The target is a DUF6907 domain-containing protein from Streptomyces, or possibly one domain of it.

Target sequence: MDTATAQPALPPFTCPAWCDWKHQADAGAASLEDVVHMVMGPGLAVPRHGRAGWLEVMLTLTSGTCPDGAPGAPHIEVEATADGGRLSSQDDVVELIQELRAMTATLETWMERLPE

Its site spans several strands, bordered by loops and helices, and mixes hydrophobic patches with acidic side chains. The binder is a helical minibinder of 90 residues.

Starting sequence: NKEIEELFEEAEELLKNAEKYSLATIERAKKNMKDRFKEIMEEVEGDPDEVAKNREKFRKIMFIFLYILNKERRRRKRREKKEEKGKEKR

Co-folded model of the target and the binder:
Amino acid sequence: MDTATAQPALPPFTCPAWCDWKHQADAGAASLEDVVHMVMGPGLAVPRHGRAGWLEVMLTLTSGTCPDGAPGAPHIEVEATADGGRLSSQDDVVELIQELRAMTATLETWMERLPE
Amino acid sequence: NKEIEELFEEAEELLKNAEKYSLATIERAKKNMKDRFKEIMEEVEGDPDEVAKNREKFRKIMFIFLYILNKERRRRKRREKKEEKGKEKR
């Protein structure tokens, strides 16, 4: 159904420079307070045998939108898999170290965006 | 991989219809996606390039789920607050 009554366009809001969400899904939102800003950070994957997962940790930076359209205070979300893993070679450890270094650099950058 | 593209399409469909489901149902769908991703990755075991590509696509799927959950939690909390104020007027 075309919602034949005009749905009002959202009032203007300011997208923070770090946001990589395109906001097309926000077209039907009833309020600016429902608009979410997000950027995907690095993931941590542990090589596994069998049925183990391949995405153990993923970071995102997320904020809402204030009623005046300004971005709200951000927070960091940590999405983790419950499964464990096994590091079976030096190459596995080297790869994990590289991913941890990328996560550390990202956290250092994102930390400056969080409130004191 | 066609199977991970199907997961991506399912996540996008859920994004369009998220308001129809409880938060618990959305969380369960996210867990189901993780289980199906593991099955896909077992099929590409031993091909590092395919593993890396599928992992990155799956990160995008999880990103959609995090967006859905963030948006729906805020929307539902705001609606709950509005409904409480309406009841207090009576």
């Amino acid at each position: 159904m075309d919602t034949a009554t005009a749905q009002p366009a959202l009032p203007p809001f300011t997208c923070p420079a770090w946001c990589d969400w395109k906001h097309q899904a926000d077209a039907g939102a009833a309020s600016l307070e429902d608009v979410v800003h997000m950027v995907m950070g690095p993931g941590l994957a542990v090589p596994r045998h069998g049925r183990a997962g391949w995405l153990e940790v993923m970071l995102t930076l997320t904020s809402g939108t204030c009623p005046d359209g300004a971005p709200g205070a951000p927070h960091i979300e940590v999405e983790a898999t419950a499964d464990g893993g096994r590091l079976s070679s030096q190459d596995d450890v080297v790869e994990l170290i590289q991913e941890l270094r990328a996560m550390t650099a990202t956290l250092e950058t994102w930390m400056e965006r969080l409130p004191e | 991989n066609k199977e991970i593209e199907e997961l991506f399409e399912e996540a996008e469909e859920l994004l369009k219809n998220a308001e129809k489901y409880s938060l618990a149902t959305i969380e369960r769908a996210k867990k189901n996606m993780k289980d199906r991703f593991k099955e896909i990755m077992e099929e590409v075991e031993g091909d590092p390039d395919e593993v890396a590509k599928n992992r990155e696509k799956f990160r995008k799927i999880m990103f959609i789920f995090l967006y859905i959950l963030n948006k729906e939690r805020r929307r539902r909390k705001r609606r709950e607050k509005k409904e409480e104020k309406g009841k207090e007027k009576r």

Binder helix 3 lies across target Trp21, Met38 and Met40, while helix 2 meets target Trp54 and Glu79. All structures and changes in binding here are computed predictions, not measurements. Each candidate is built on the baseline, the best design so far, and its substitutions carry forward only if it improves on it.

Problem: What do K30R, K38A and M41G do in binder helix 2?

Solution: They are predicted to be deleterious. Binder Arg30 keeps the salt bridge to target Glu79, but Ala38 loses the one to target Asp83. Binder positions 38 and 41 both stop packing against target Trp54, which probably adds to the cost.

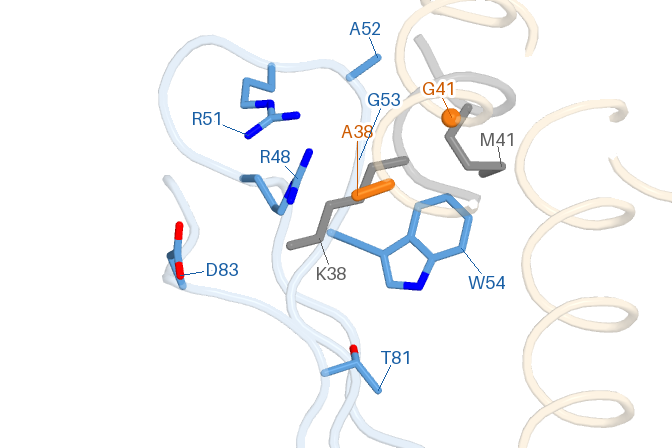
K38A and M41G near target Trp54 and Asp83, with old side chains gray, new ones orange and target residues blue. The close-ups each come from a single predicted structure, whose polar contacts are dashed; the description keeps to bonds found in a majority of the models.

Problem: How does the binder fare with F37L, M41R and L66I?

Solution: This candidate is predicted to be neutral. Binder position 37 lets go of target Trp54, while Arg41 adds a salt bridge to target Glu56. In helix 3, Ile66 reaches target Met38, Thr60 and Glu77 as well as Glu79. Gains and losses may cancel.

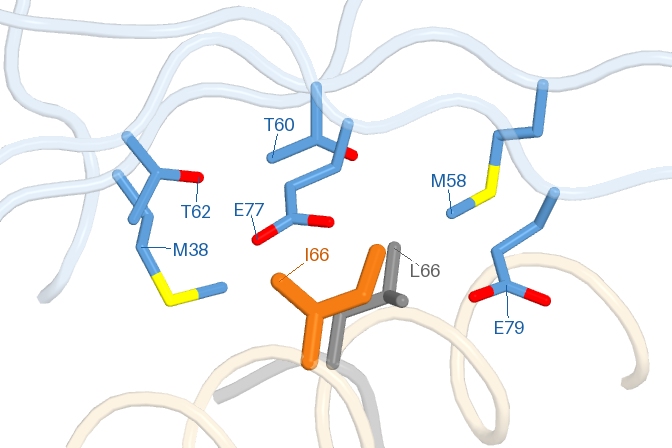
L66I beside target Met38, Thr60, Glu77 and Glu79.

Problem: What follows from Y67M and R74S in binder helix 3?

Solution: The predicted effect is deleterious. Binder Tyr67 rests on target Trp21, Ala25, Val36 and Met38 and hydrogen-bonds to Asp26. Methionine keeps most of that packing but loses Ala25 and the hydrogen bond. A new bond from binder Ser74 to the backbone of target Glu33 apparently does not compensate.

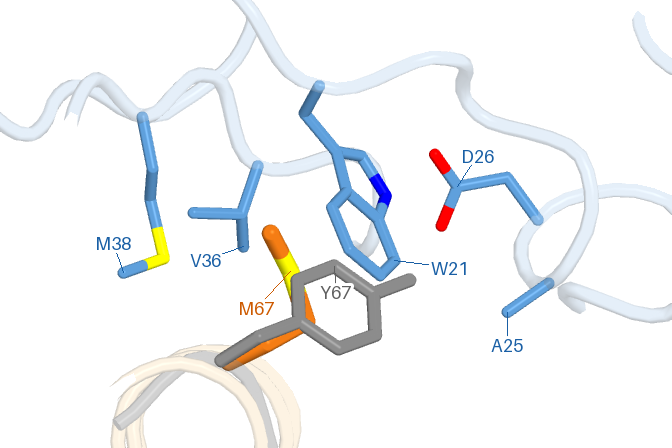
Y67M among target Trp21, Asp26, Val36 and Met38.

Problem: Suppose helix 3 takes F63I, Y67I and K71L. What happens?

Solution: The set is predicted to be strongly deleterious. Binder position 63 loses target Trp21 and Val39, position 67 loses target Ala25, Asp26 and Val36, and position 71 gives up a hydrogen bond to the target backbone. Isoleucines probably cannot cover this surface as broad aromatic rings do.

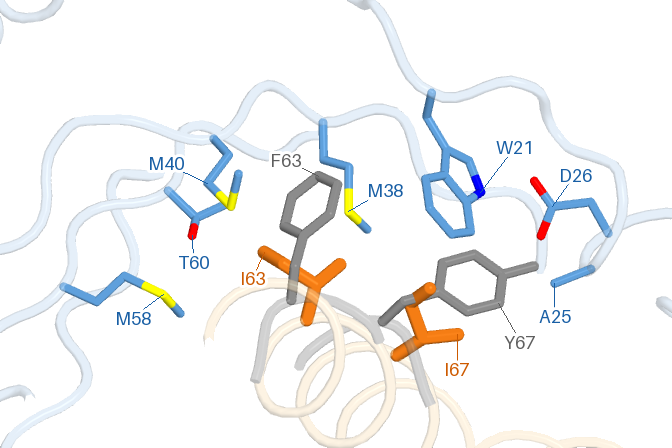
F63I and Y67I near target Trp21, Met38 and Met40.

Problem: Do E42L, V51A and M62Q change the binder's prospects?

Solution: They are predicted to be neutral. Binder Leu42 still meets target Arg51, and Gln62 still meets target Met58. Binder Val51 only grazes target Trp54, so alanine has little to lose.

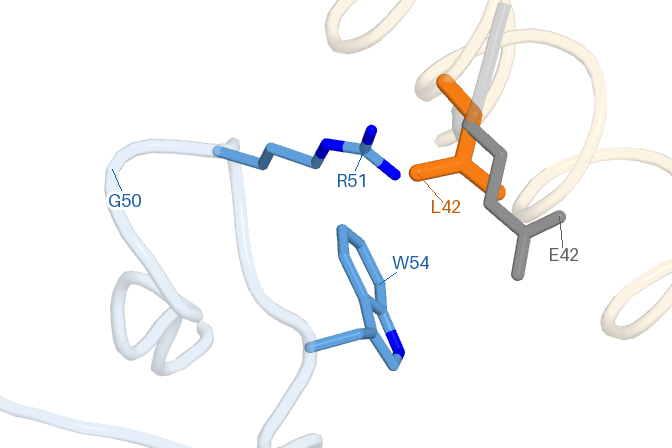
E42L beside target Gly50, Arg51 and Trp54.

Problem: What about E42R with L66F?

Solution: The prediction is again neutral. Binder Arg42 forms a salt bridge with target Asp83, and Phe66 spreads onto target Met38, Met40 and Thr60. Binder Phe63 loses that same threonine, so the new ring may partly just redistribute packing.

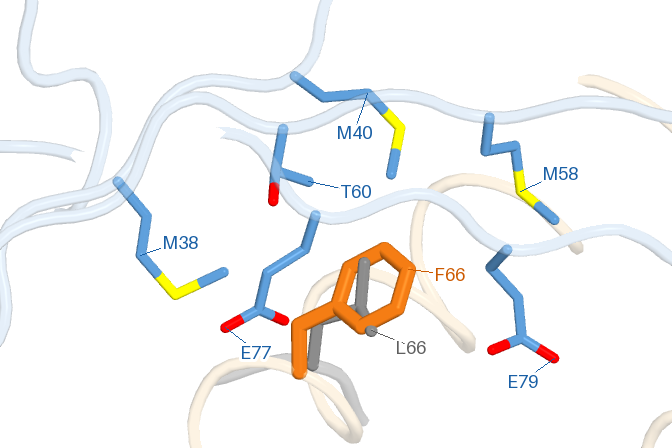
L66F near target Met38, Met40, Thr60 and Glu79.

Problem: How does a candidate with L15P, K30E and E42K compare?

Solution: It is predicted to be neutral. In helix 1, Pro15 loses target Trp21. Binder Glu30 faces target Glu79 with a like charge instead of a salt bridge, and Lys42 has no lasting partner. Despite small gains elsewhere, the contacts do not explain this tolerance.

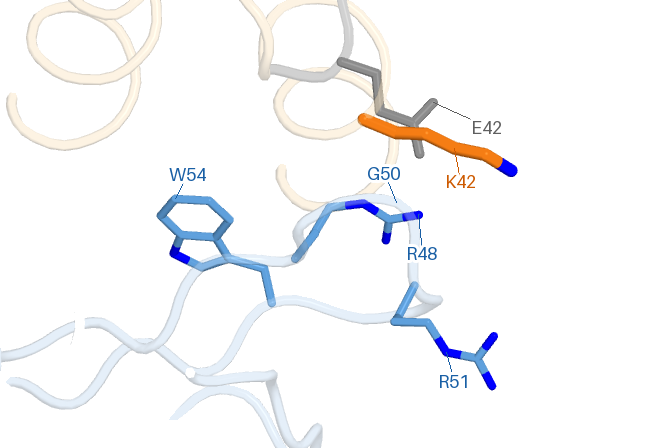
E42K near target Arg48, Gly50 and Arg51.

Problem: What comes of R59E, N70D and R78M along helix 3?

Solution: A strongly deleterious effect is predicted. The binder can no longer be placed reliably, so its new contacts are unknown. In the baseline, binder Arg59 bonds to the backbone of target Gly41, Asn70 to target Glu77, and Arg78 pairs with target Asp34. Removing positive charges while adding negative ones plausibly repels this acidic site.

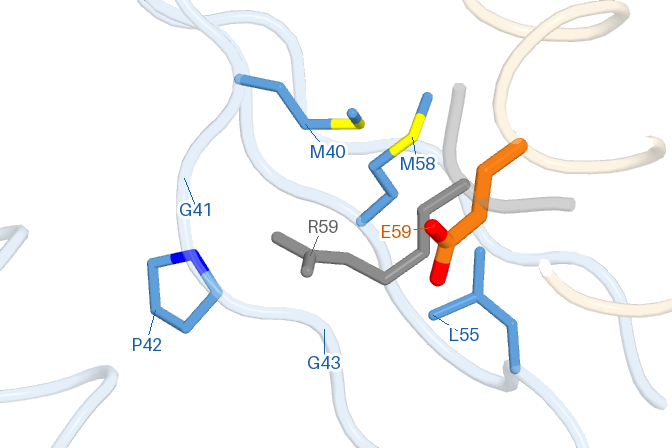
R59E with target Met40, Gly41, Pro42 and Met58.

Problem: How does the binder respond to M41L and Y67R?

Solution: The pair is predicted to be strongly deleterious. Binder Leu41 retains target Trp54. Binder Arg67 makes a salt bridge to target Asp26 but loses Ala25 and Val36, suggesting that charge pairing cannot replace the ring's fit.

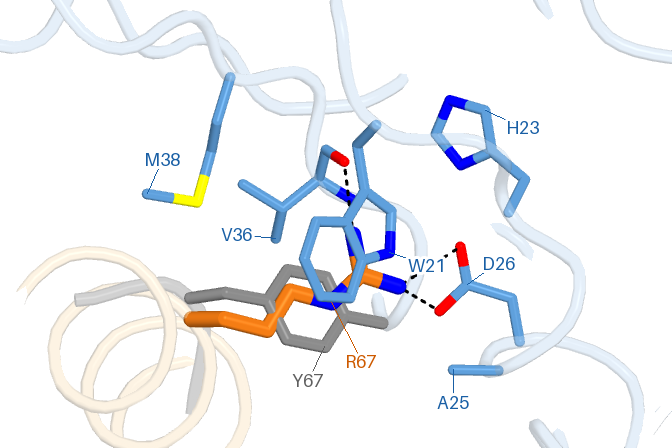
Y67R among target Trp21, Ala25, Asp26 and Val36.

Problem: And if the substitutions are E42L, Y67E and R74N?

Solution: These are predicted to be deleterious. Binder Glu67 hydrogen-bonds to target Trp21 but brings a negative charge near target Asp26, a likely penalty. Binder Asn70 also loses its hydrogen bond to target Glu77, although Asn74 gains one to the target backbone.

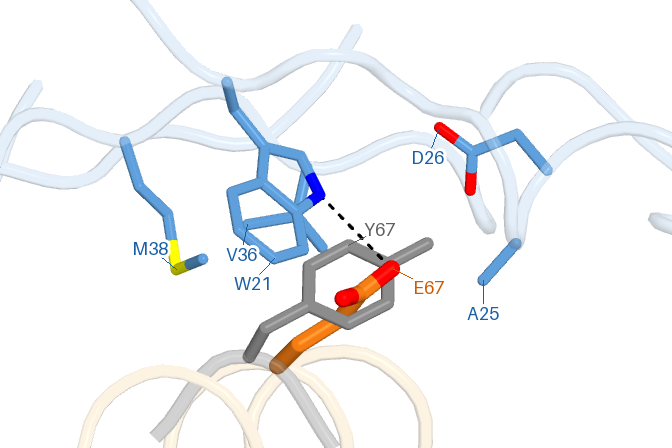
Y67E beside target Trp21, Asp26 and Met38.

Problem: What do K38I in helix 2 and F58Y in helix 3 do together?

Solution: They are predicted to be beneficial, and both enter the baseline. Binder Ile38 gives up the salt bridge to target Asp83. However, where binder Phe58 only brushes target Leu55, tyrosine lies against target Trp54, Glu56 and Thr81. A ring with a polar tip may suit that mixed patch, though neither substitution is tested alone.

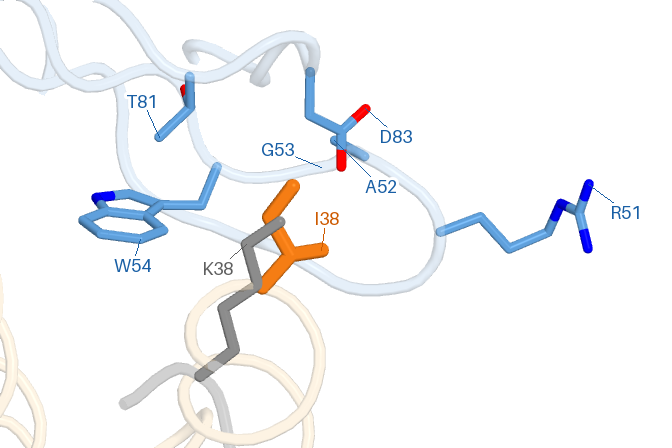
K38I near target Trp54, Thr81 and Asp83.

Problem: Where do R55L and R75Q in helix 3 lead?

Solution: The outcome is predicted to be deleterious. Binder Leu55 keeps target Ala45 but cannot make arginine's salt bridges to target Glu56 and Glu99. Binder Gln75 still touches target Asp34, so those lost bridges are the likelier cause.

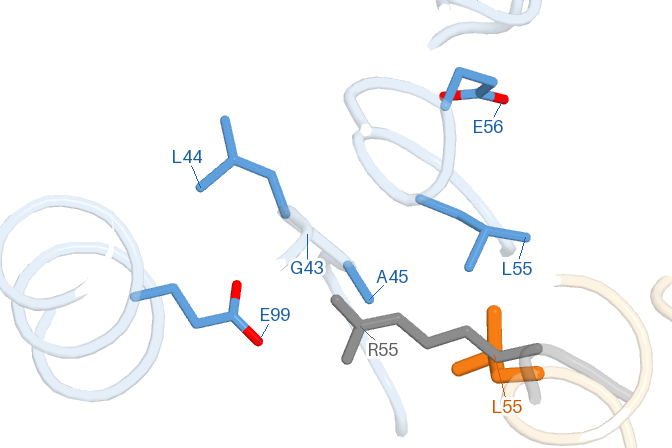
R55L beside target Ala45, Glu56 and Glu99.

Problem: What is the effect of E42Q, Y58I and R59Q?

Solution: This combination is predicted to be deleterious. Binder positions 42 and 59 lose salt bridges to target Arg48 and Glu56, respectively, and the bond to the backbone of target Gly41 disappears. Binder Ile58 retains only target Trp54. Any of these losses could contribute.

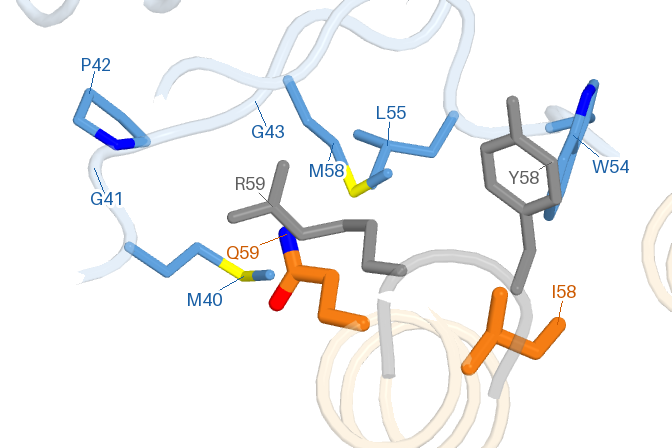
R59Q and Y58I near target Met40, Gly41, Trp54 and Leu55.

Problem: How do R55K and Y67S fare?

Solution: Together they are predicted to be strongly deleterious. Binder Lys55 pairs with target Glu95 instead of Glu56 and Glu99. Binder Ser67 loses target Val36 and Asp26, probably because its hydroxyl sits on too short a side chain.

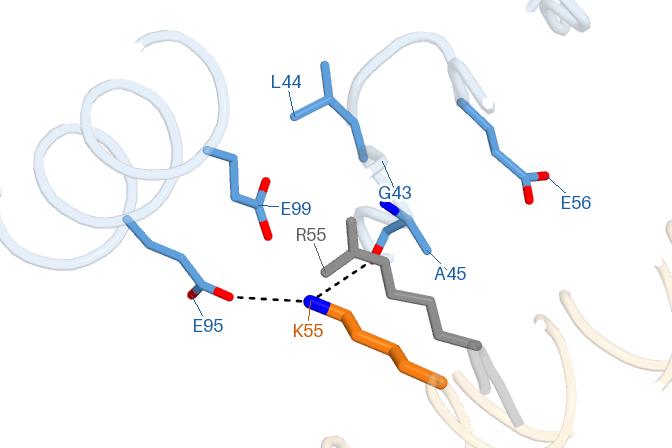
R55K with target Glu56, Glu95 and Glu99.

Problem: What happens with A18G in helix 1 and K71R and R79I in helix 3?

Solution: The trio is predicted to be beneficial and joins the baseline. Binder positions 18 and 79 have no stable target contact before or after, and Arg71 trades a salt bridge to target Asp26 for glancing contacts. Elsewhere, binder Leu15 gains target Trp21 and Met62 gains target Glu79, but other packing is lost. The contacts offer no clear explanation.

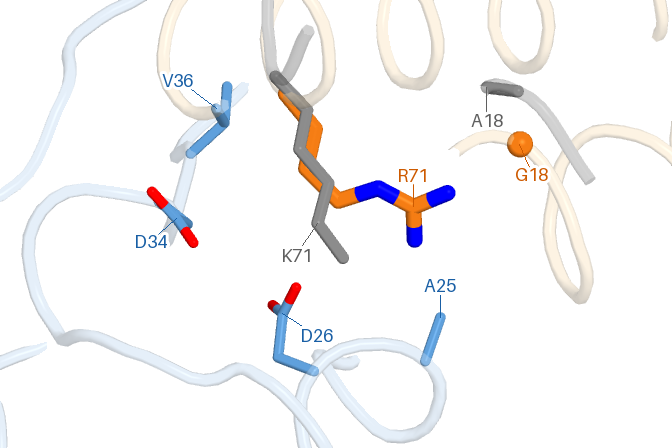
K71R and A18G with target Ala25, Asp26, Asp34 and Val36.

Problem: What do F37M and R78S bring?

Solution: They are predicted to be deleterious. Binder Met37 sits more fully against target Trp54. Binder Ser78 hydrogen-bonds to target Glu33 but loses target Ser31 and the salt bridge to Asp34, which may outweigh the gains.

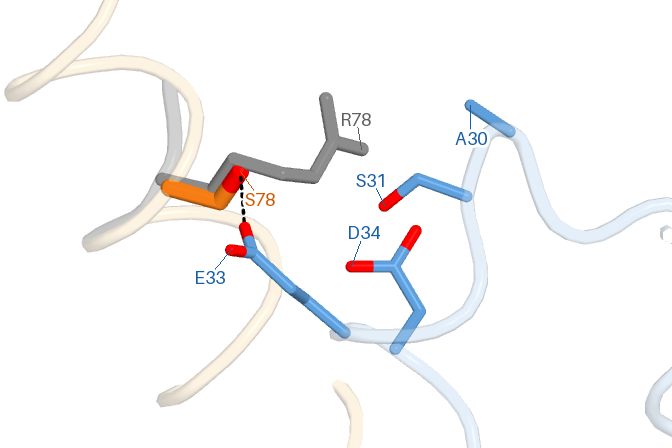
R78S beside target Ser31, Glu33 and Asp34.

The best design overall carries A18G, K38I, F58Y, K71R and R79I. Together they are predicted to be strongly beneficial relative to the start, and the interface is modelled with confidence.

Final sequence: NKEIEELFEEAEELLKNGEKYSLATIERAKKNMKDRFIEIMEEVEGDPDEVAKNREKYRKIMFIFLYILNRERRRRKRIEKKEEKGKEKR

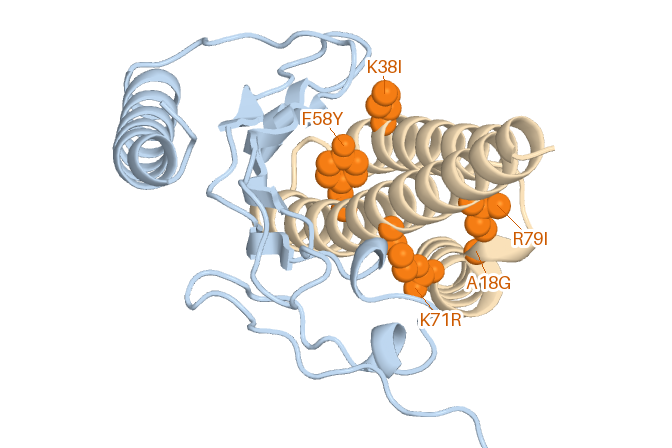
The final complex, with the target pale blue, the binder pale orange and side chains that differ from the start as orange spheres.

The predictions favor a binder whose helix 3 presents aromatic rings flanked by long, positive side chains. Because substitutions always come in groups, each position's role is an inference. Binder Phe63 and Tyr67 cover the patch around target Trp21 and Met38, with the tyrosine also reaching Asp26, and every candidate that replaces this tyrosine fares worse. Binder Tyr58 adds a ring against target Trp54 and Glu56.

Around these rings, the predictions favor arginine at binder positions 55 and 59, facing target Glu99 and Glu56, and at position 78, facing target Asp34. Binder Asn70 supplies a hydrogen bond to target Glu77. Binder positions 42, 62 and 66 appear more tolerant, and extra contacts there need not help. The changes to avoid are replacing the central rings with nonaromatic side chains, shortening or neutralizing those arginines, and placing acidic residues along the binding face of helix 3.